A proline in a loop just beyond a helix is the landmark of this site, which spans that helix and a second loop. The target is a Phage-Barnase-EndoU-ColicinE5/D-RelE like nuclease 3 domain-containing protein from Sphingomonadaceae, and the design is a 65-residue minibinder. All structures and binding changes here are computed, not measured.

Target sequence: MNDPNAKADVTELTPLDLGPLPVAKINAVLGSSLAAADAHFSIRAQSHSLVRHPADFELCRRYVGRIVSAPDYIGQAPGQADGFELIGEVPQEGAIILVAIKLRVDRAGRYIVASTYPIDRNKLERRLRKGFIKPA

Starting binder: NREEEREREVFRRLQPLLEAHRRTRAYGMSKKEQRRILQALMRAFAENEGEERAFQRYIDFLLSQ

This is the structural model for those sequences.
């Protein structure tokens, strides 16, 4: 139904409540102590992703909730200390989607989705080989 | 100086529209798609009706190029 190159479905951004972050899995992979809380993808964060990745944003927005709730991989970008990444494979779209999340919570106590965008398989495999991400 | 500061602030808020325009062109998106994306960003950034009109004029300028 949706053609990612035609009829962009992005006509108005609305905030997305993404449900509980899987903190037990994240803590096991990262050695962190995140408290249980929901994740939120604000209009501002969505706008930044749309500006940077206009062709891919609608696809990523469609799957961000699924990936947050059940990531395939968890890790951190090299040199990143203030956040972490959840990655999901979406084979029906031929895509691998990264969701970047801050380690801090907002004023409402929700984890902040900072951005979302696709990555290619070579980047996924390199991060796995180097130990920057691990299967969830 | 107040007028210059106000103009710099508006210009800063317009920078994401400029970046989105550059990227949508680089992806080869149609002008219809470019306009849709820029208008979604305008609605997200504009704080009032006057800013919406100013951002709309800027979008029209960008797409006239």
């Amino acid at each position: 139904m949706n053609d990612p190159n035609a009829k962009a479905d992005v006509t108005e951004l609305t905030p997305l409540d993404l449900g509980p972050l899987p903190v037990a899995k994240i803590n096991a992979v990262l050695g962190s102590s995140l408290a249980a809380a929901d994740a939120h993808f604000s209009i501002r964060a969505q706008s930044h992703s749309l500006v940077r990745h206009p062709a891919d944003f609608e696809l990523c927005r469609r799957y961000v909730g699924r990936i947050v709730s059940a990531p395939d991989y968890i890790g951190q970008a090299p040199g990143q200390a203030d956040g972490f990444e959840l990655i999901g494979e979406v084979p029906q779209e031929g895509a691998i989607i990264l969701v970047a999340i801050k380690l801090r919570v907002d004023r409402a106590g929700r984890y902040i989705v900072a951005s979302t965008y696709p990555i290619d398989r070579n980047k996924l495999e390199r991060r796995l080989r180097k130990g920057f991400i691990k299967p969830a | 100086n107040r007028e210059e500061e106000r103009e710099r602030e508006v210009f800063r808020r317009l920078q994401p529209l400029l970046e989105a325009h550059r990227r949508t062109r680089a992806y080869g998106m149609s002008k219809k798609e470019q306009r849709r994306i820029l208008q979604a960003l305008m609605r997200a950034f504009a704080e009032n009706e006057g800013e919406e009109r100013a951002f709309q004029r800027y979008i029209d300028f960008l797409l006239s190029q």

Is R36M expected to enhance or reduce affinity, given that the binder's Arg36, in helix 2, rests against target Thr11? It is expected to reduce it sharply. No reliable bound arrangement emerges, perhaps because methionine lacks the charge and hydrogen bonding that suit this polar loop.

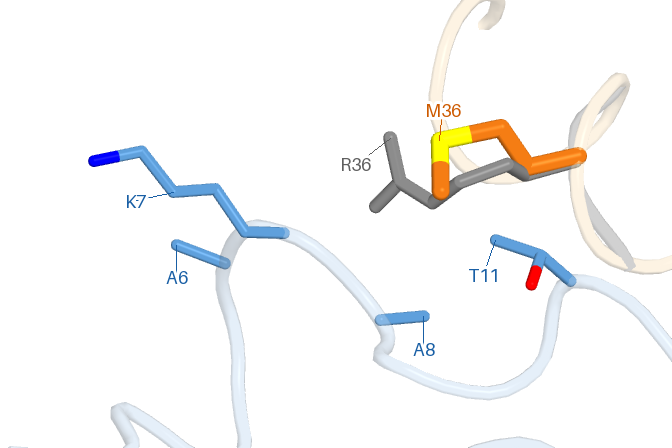
R36M laid onto the earlier pose near target Lys7, Ala8 and Thr11, with the old side chain gray, the new orange and target residues blue. The close-ups each come from a single predicted structure, whose polar contacts are dashed; a bond that most other predictions lack is treated as absent in the text.

Binder Ala40, in helix 2, only grazes target Val10, Thr11 and Leu50. Would A40N outcompete the incumbent, the best design so far? No, it is predicted to lose badly. The candidate finds no convincing pose, possibly because burying an amide among these largely nonpolar groups is costly.

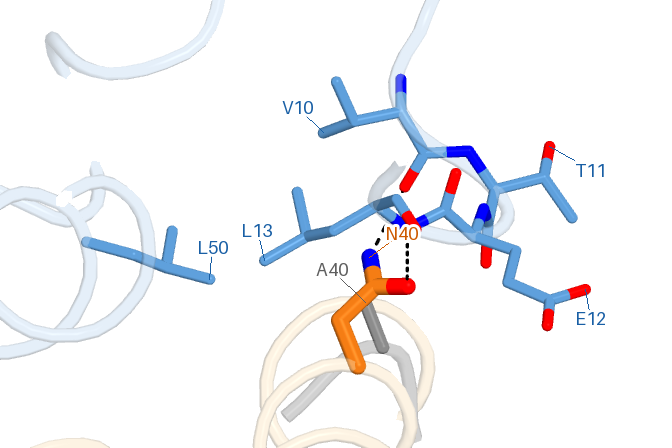
A40N beside target Val10, Thr11, Leu13 and Leu50.

Would you estimate that A40I, replacing the same lightly engaged alanine, improves, impairs or maintains binding? The prediction is a large improvement. Isoleucine nestles against target Val10, Thr11, Leu13 and Leu50, apparently filling a hydrophobic hollow. This candidate becomes the incumbent.

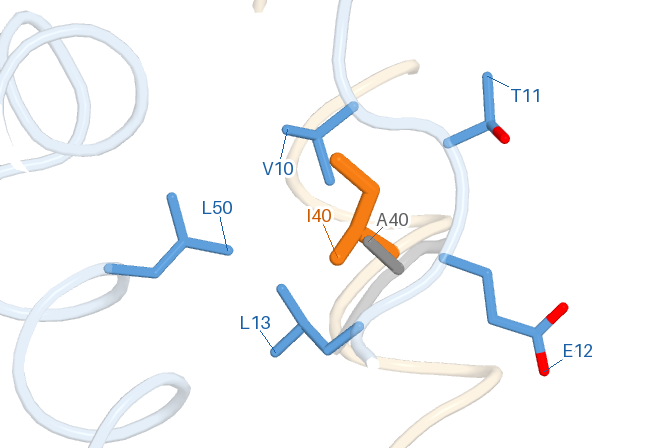
A40I beside target Val10, Thr11, Leu13 and Leu50.

A turn further along, binder Ala44 brushes target Ile43 and Ser47. What is the predicted effect of A44L on binding? Negative. Leucine reaches target Leu13 and Ile43, but binder Leu41 and Phe45 lose contact with target Ser47, suggesting that the bulk props the helices apart.

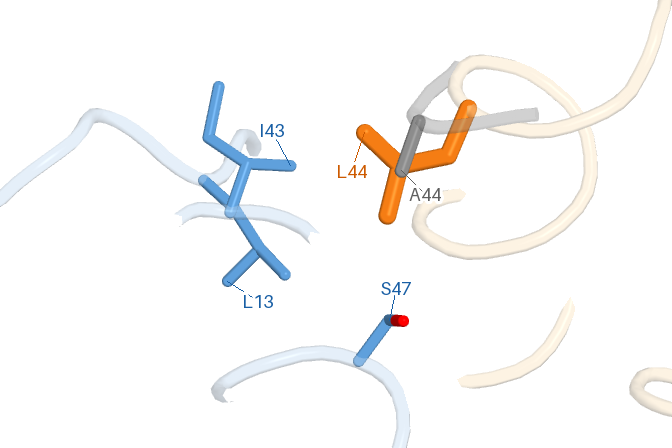
A44L with target Leu13, Ile43 and Ser47.

Binder Leu41, in helix 2, lies against target Ser47, Leu50 and Val51. Is the L41I candidate a stronger or weaker binder than the incumbent? Weaker, as modelled. Isoleucine keeps Leu50 and Val51 but misses Ser47, and a salt bridge from binder Arg36 to target Asp9 disappears. Branching nearer the backbone probably fits less well.

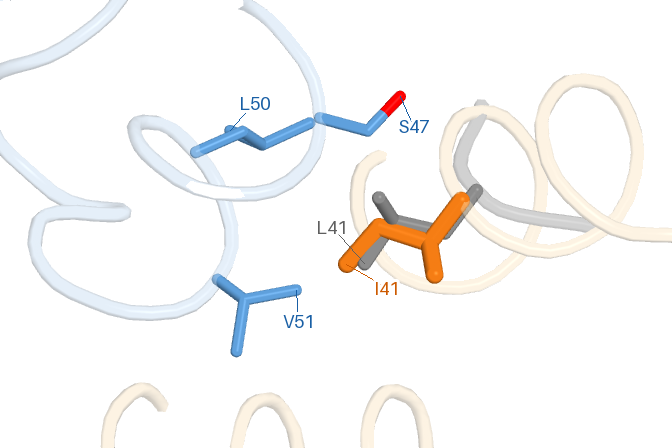
L41I with target Ser47, Leu50 and Val51.

In helix 1, binder Thr24 meets the landmark proline, target Pro54. How does T24M change affinity? It is predicted to raise it, and the change is carried forward. The partner is still Pro54, so contacts alone do not explain the gain, though methionine may cover the ring better and generally favors helices more than threonine.

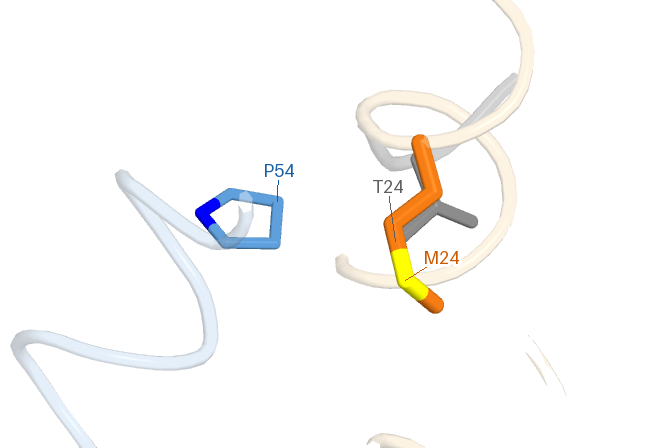
T24M next to target Pro54.

Binder Phe11, also in helix 1, makes no lasting contact with the target. Should F11Q enhance or reduce affinity? It is expected to do neither, and the incumbent stays. Glutamine finds no steady partner either, consistent with a position outside the interface.

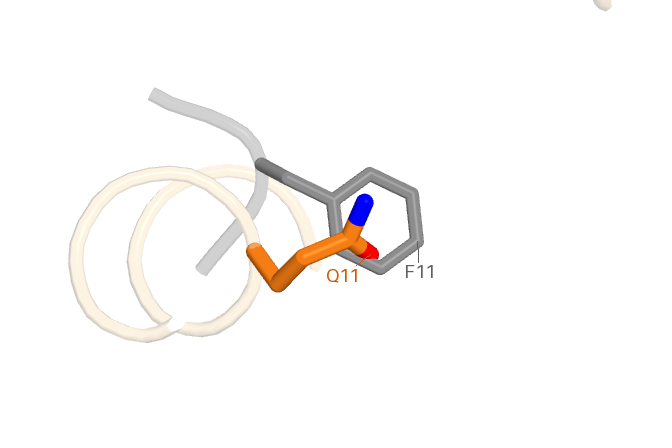
F11Q, with no target residue near enough to draw.

Return to binder Ala44, in light contact with target Ile43 and Ser47. Would A44K outcompete the incumbent? No, it is expected to lose by a wide margin. The binder cannot be placed with confidence; lysine plausibly brings both excess bulk and an unwelcome charge near target Arg44.

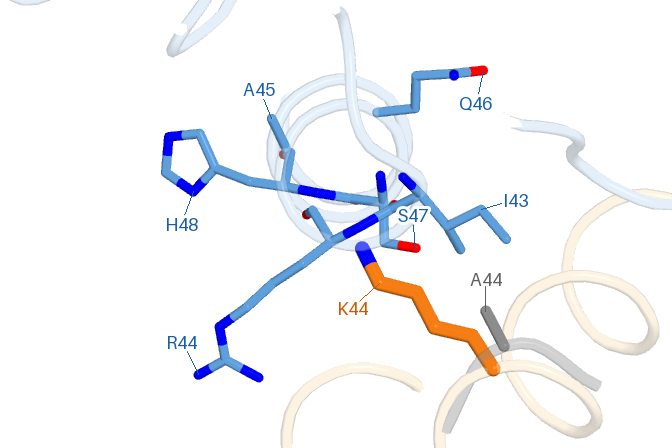
A44K laid onto the earlier pose near target Ile43, Arg44 and Ser47.

Binder Glu33, in helix 2, sits near the like charges of target Asp9 and Glu58. Is E33I likely to improve, impair or maintain binding? It is predicted to impair it. Isoleucine only skims target Ala8. Although binder Phe45 gains target His48, binder Arg36 loses its salt bridge to target Glu58, binder Ile40 leaves target Leu50, and binder Arg43 loses its hydrogen bond to target Thr11. These losses seem to outweigh any relief from repulsion.

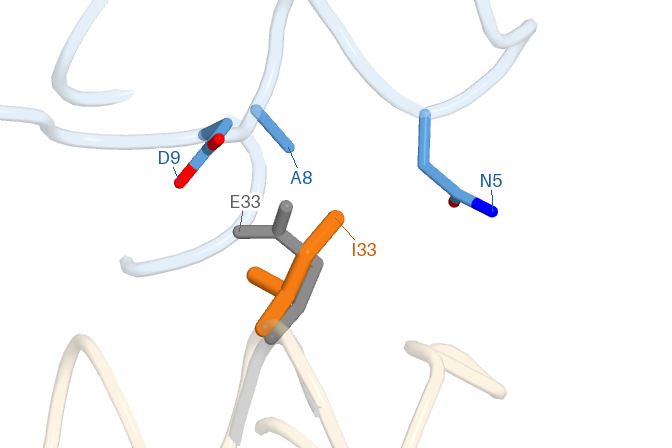
E33I near target Asn5, Ala8 and Asp9, with the old binder laid onto the new pose.

Binder Pro16, within helix 1, just reaches target Val51. What is the computed effect of P16D on binding? Positive, so it joins the incumbent. Aspartate settles against Val51, and binder Glu9 gains a salt bridge to target Arg44, although binder Arg13 also nears that positive charge and binder Ile37 leaves target Pro54. Removing proline may let the helix sit more regularly.

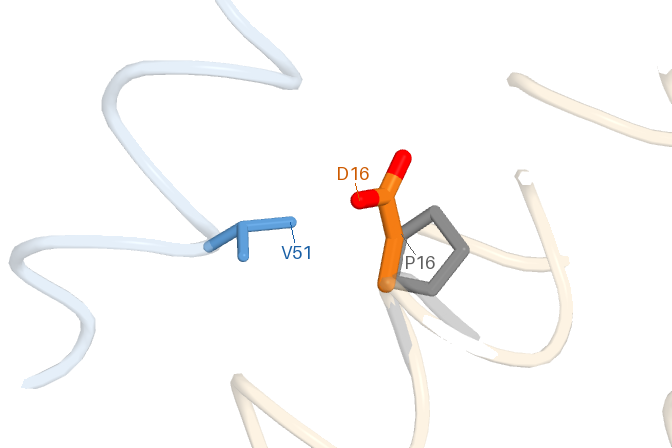
P16D next to target Val51.

Is the binder stronger or weaker with L41Q, which replaces the leucine touching target Ser47, Leu50 and Val51? Much weaker, by prediction. No dependable pose remains, presumably because a polar amide cannot replace leucine's hydrophobic packing.

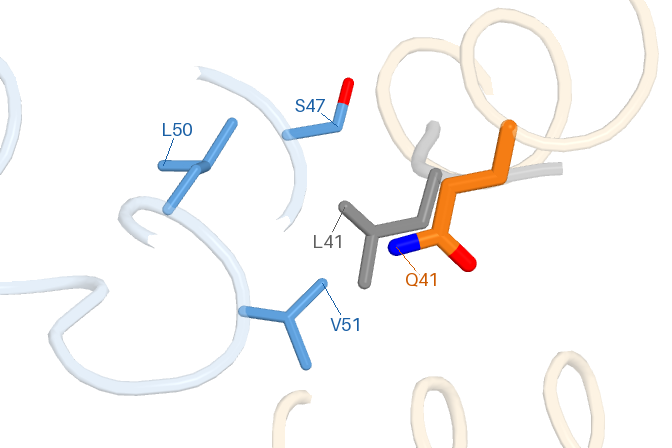
L41Q with target Ser47, Leu50 and Val51.

Binder Tyr27, late in helix 1, leans on target Ala55. How does Y27R change affinity? Predicted affinity is about the same, so tyrosine stays. Arginine keeps Ala55 and adds a salt bridge to target Asp56, which may be too exposed to water to add much.

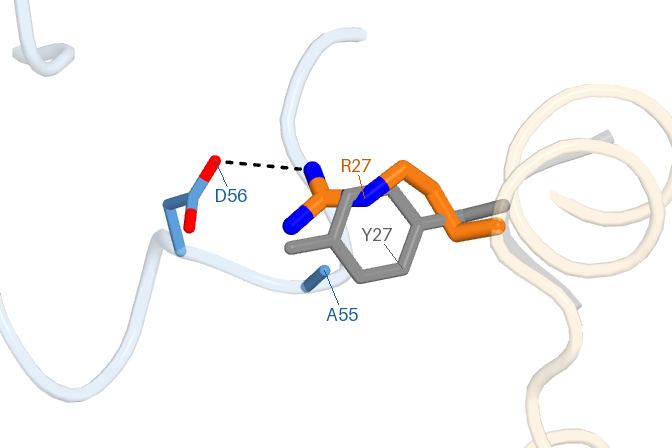
Y27R beside target Ala55 and Asp56.

Consider binder Leu41 again, against target Ser47, Leu50 and Val51. Is L41N expected to enhance or reduce affinity? It is expected to reduce it greatly. The complex has no well-defined arrangement, and asparagine is probably too polar for this patch despite its roughly leucine-like shape.

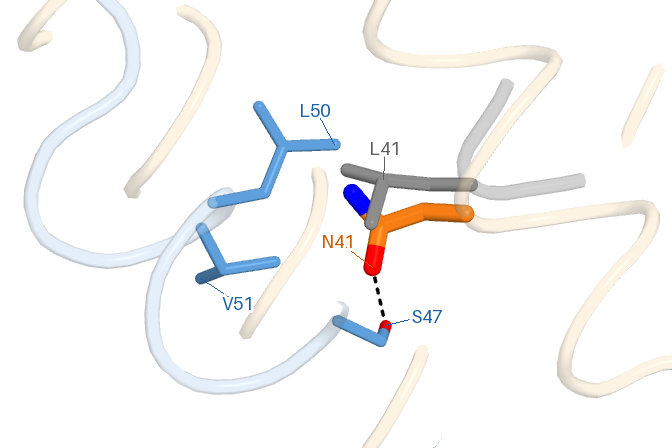
L41N with target Ser47, Leu50 and Val51.

Would L41Y, putting an aromatic ring where leucine meets those same target residues, outcompete the incumbent? No, it is predicted to fall far behind. Tyrosine touches target Ser47, His48 and Val51 but not Leu50, and the binder shifts. New contacts form, including a hydrogen bond from binder Arg23 to the Val51 backbone, but binder Glu9 and Asp16 lose target Arg44 and Val51, respectively. The ring seems too large for leucine's place.

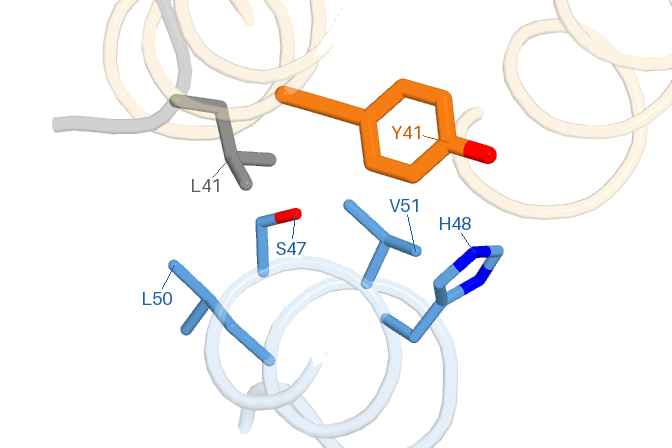
L41Y with target Ser47, His48, Leu50 and Val51.

Binder Arg23, in helix 1, contacts target Arg52 and Pro54 and hydrogen-bonds to the Arg52 backbone. Does R23N improve, impair or maintain binding? It is expected to maintain it, and is not adopted. Asparagine keeps Pro54 and bonds to the backbone of target Val51, while binder Glu19 forms a salt bridge with Arg52, apparently an even trade.

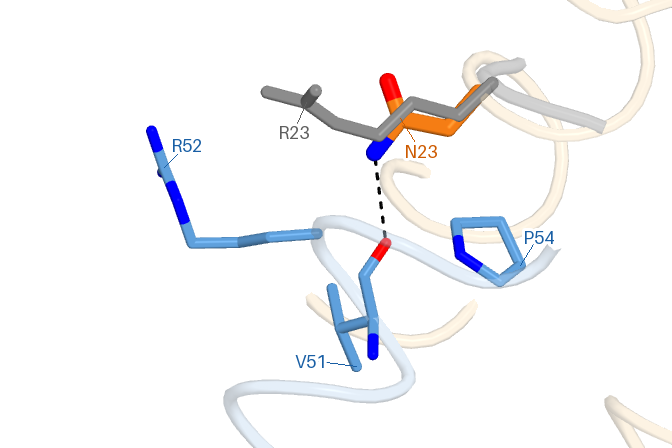
R23N near target Val51, Arg52 and Pro54.

Binder Ala20, in helix 1, sits against target Val51. What, is the modelled effect of A20F on binding? Negative, and strongly so. Phenylalanine contacts target Ser47, His48 and Val51, but the binder moves: its Asp16 replaces its Glu9 in pairing with target Arg44, and its Asp16 and Glu19 lose Val51. The original fit probably needs a small residue here.

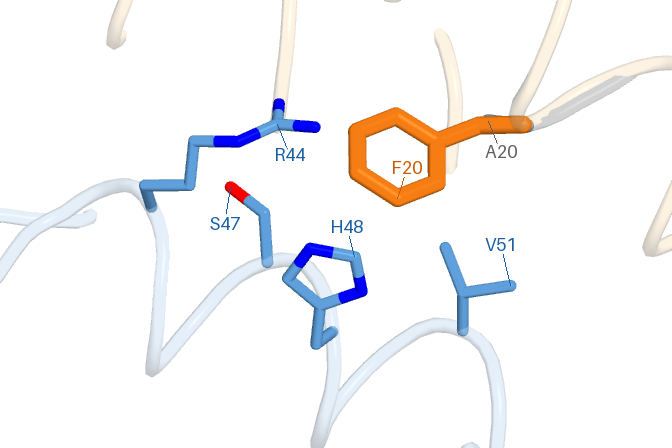
A20F near target Ser47, His48 and Val51, with the old binder laid onto the new pose.

Is the binder stronger or weaker with Y27K, which replaces the tyrosine resting on target Ala55? Neither; it is predicted to be on par with the incumbent, which stays. Lysine scarcely reaches Ala55, while binder Ile37 regains target Pro54, suggesting that little depends on the ring.

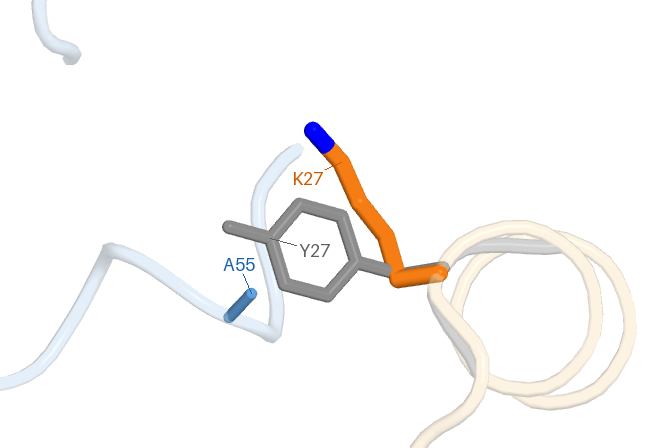
Y27K next to target Ala55.

The best design overall carries A40I+T24M+P16D and is predicted to bind far better than the start, with a confidently modelled interface.

Final binder: NREEEREREVFRRLQDLLEAHRRMRAYGMSKKEQRRILQILMRAFAENEGEERAFQRYIDFLLSQ

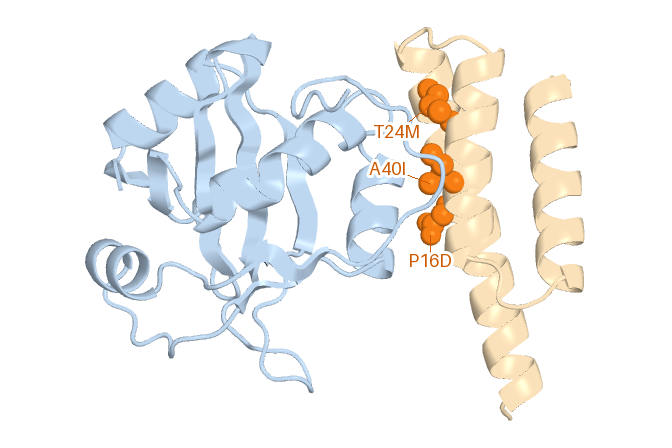
The final complex, with the target pale blue, the binder pale orange and the side chains of A40I+T24M+P16D as orange spheres.

What, then, does this target want? The predictions favor a hydrophobic center on binder helix 2: isoleucine at 40 against target Val10, Thr11, Leu13 and Leu50, and leucine at 41 against target Ser47, Leu50 and Val51. Beside it, they favor keeping binder Glu33 and Arg36, the latter paired with target Glu58. On binder helix 1, they prefer methionine at 24 against target Pro54, and aspartate over proline at 16. Binder positions 11, 23 and 27 tolerate the changes tried.

The predictions argue against polar amides at binder positions 40 and 41, an aromatic ring or early branching at 41, and bulk in place of the alanines at 20 and 44. An added contact seems to help little if it unsettles the packing around it.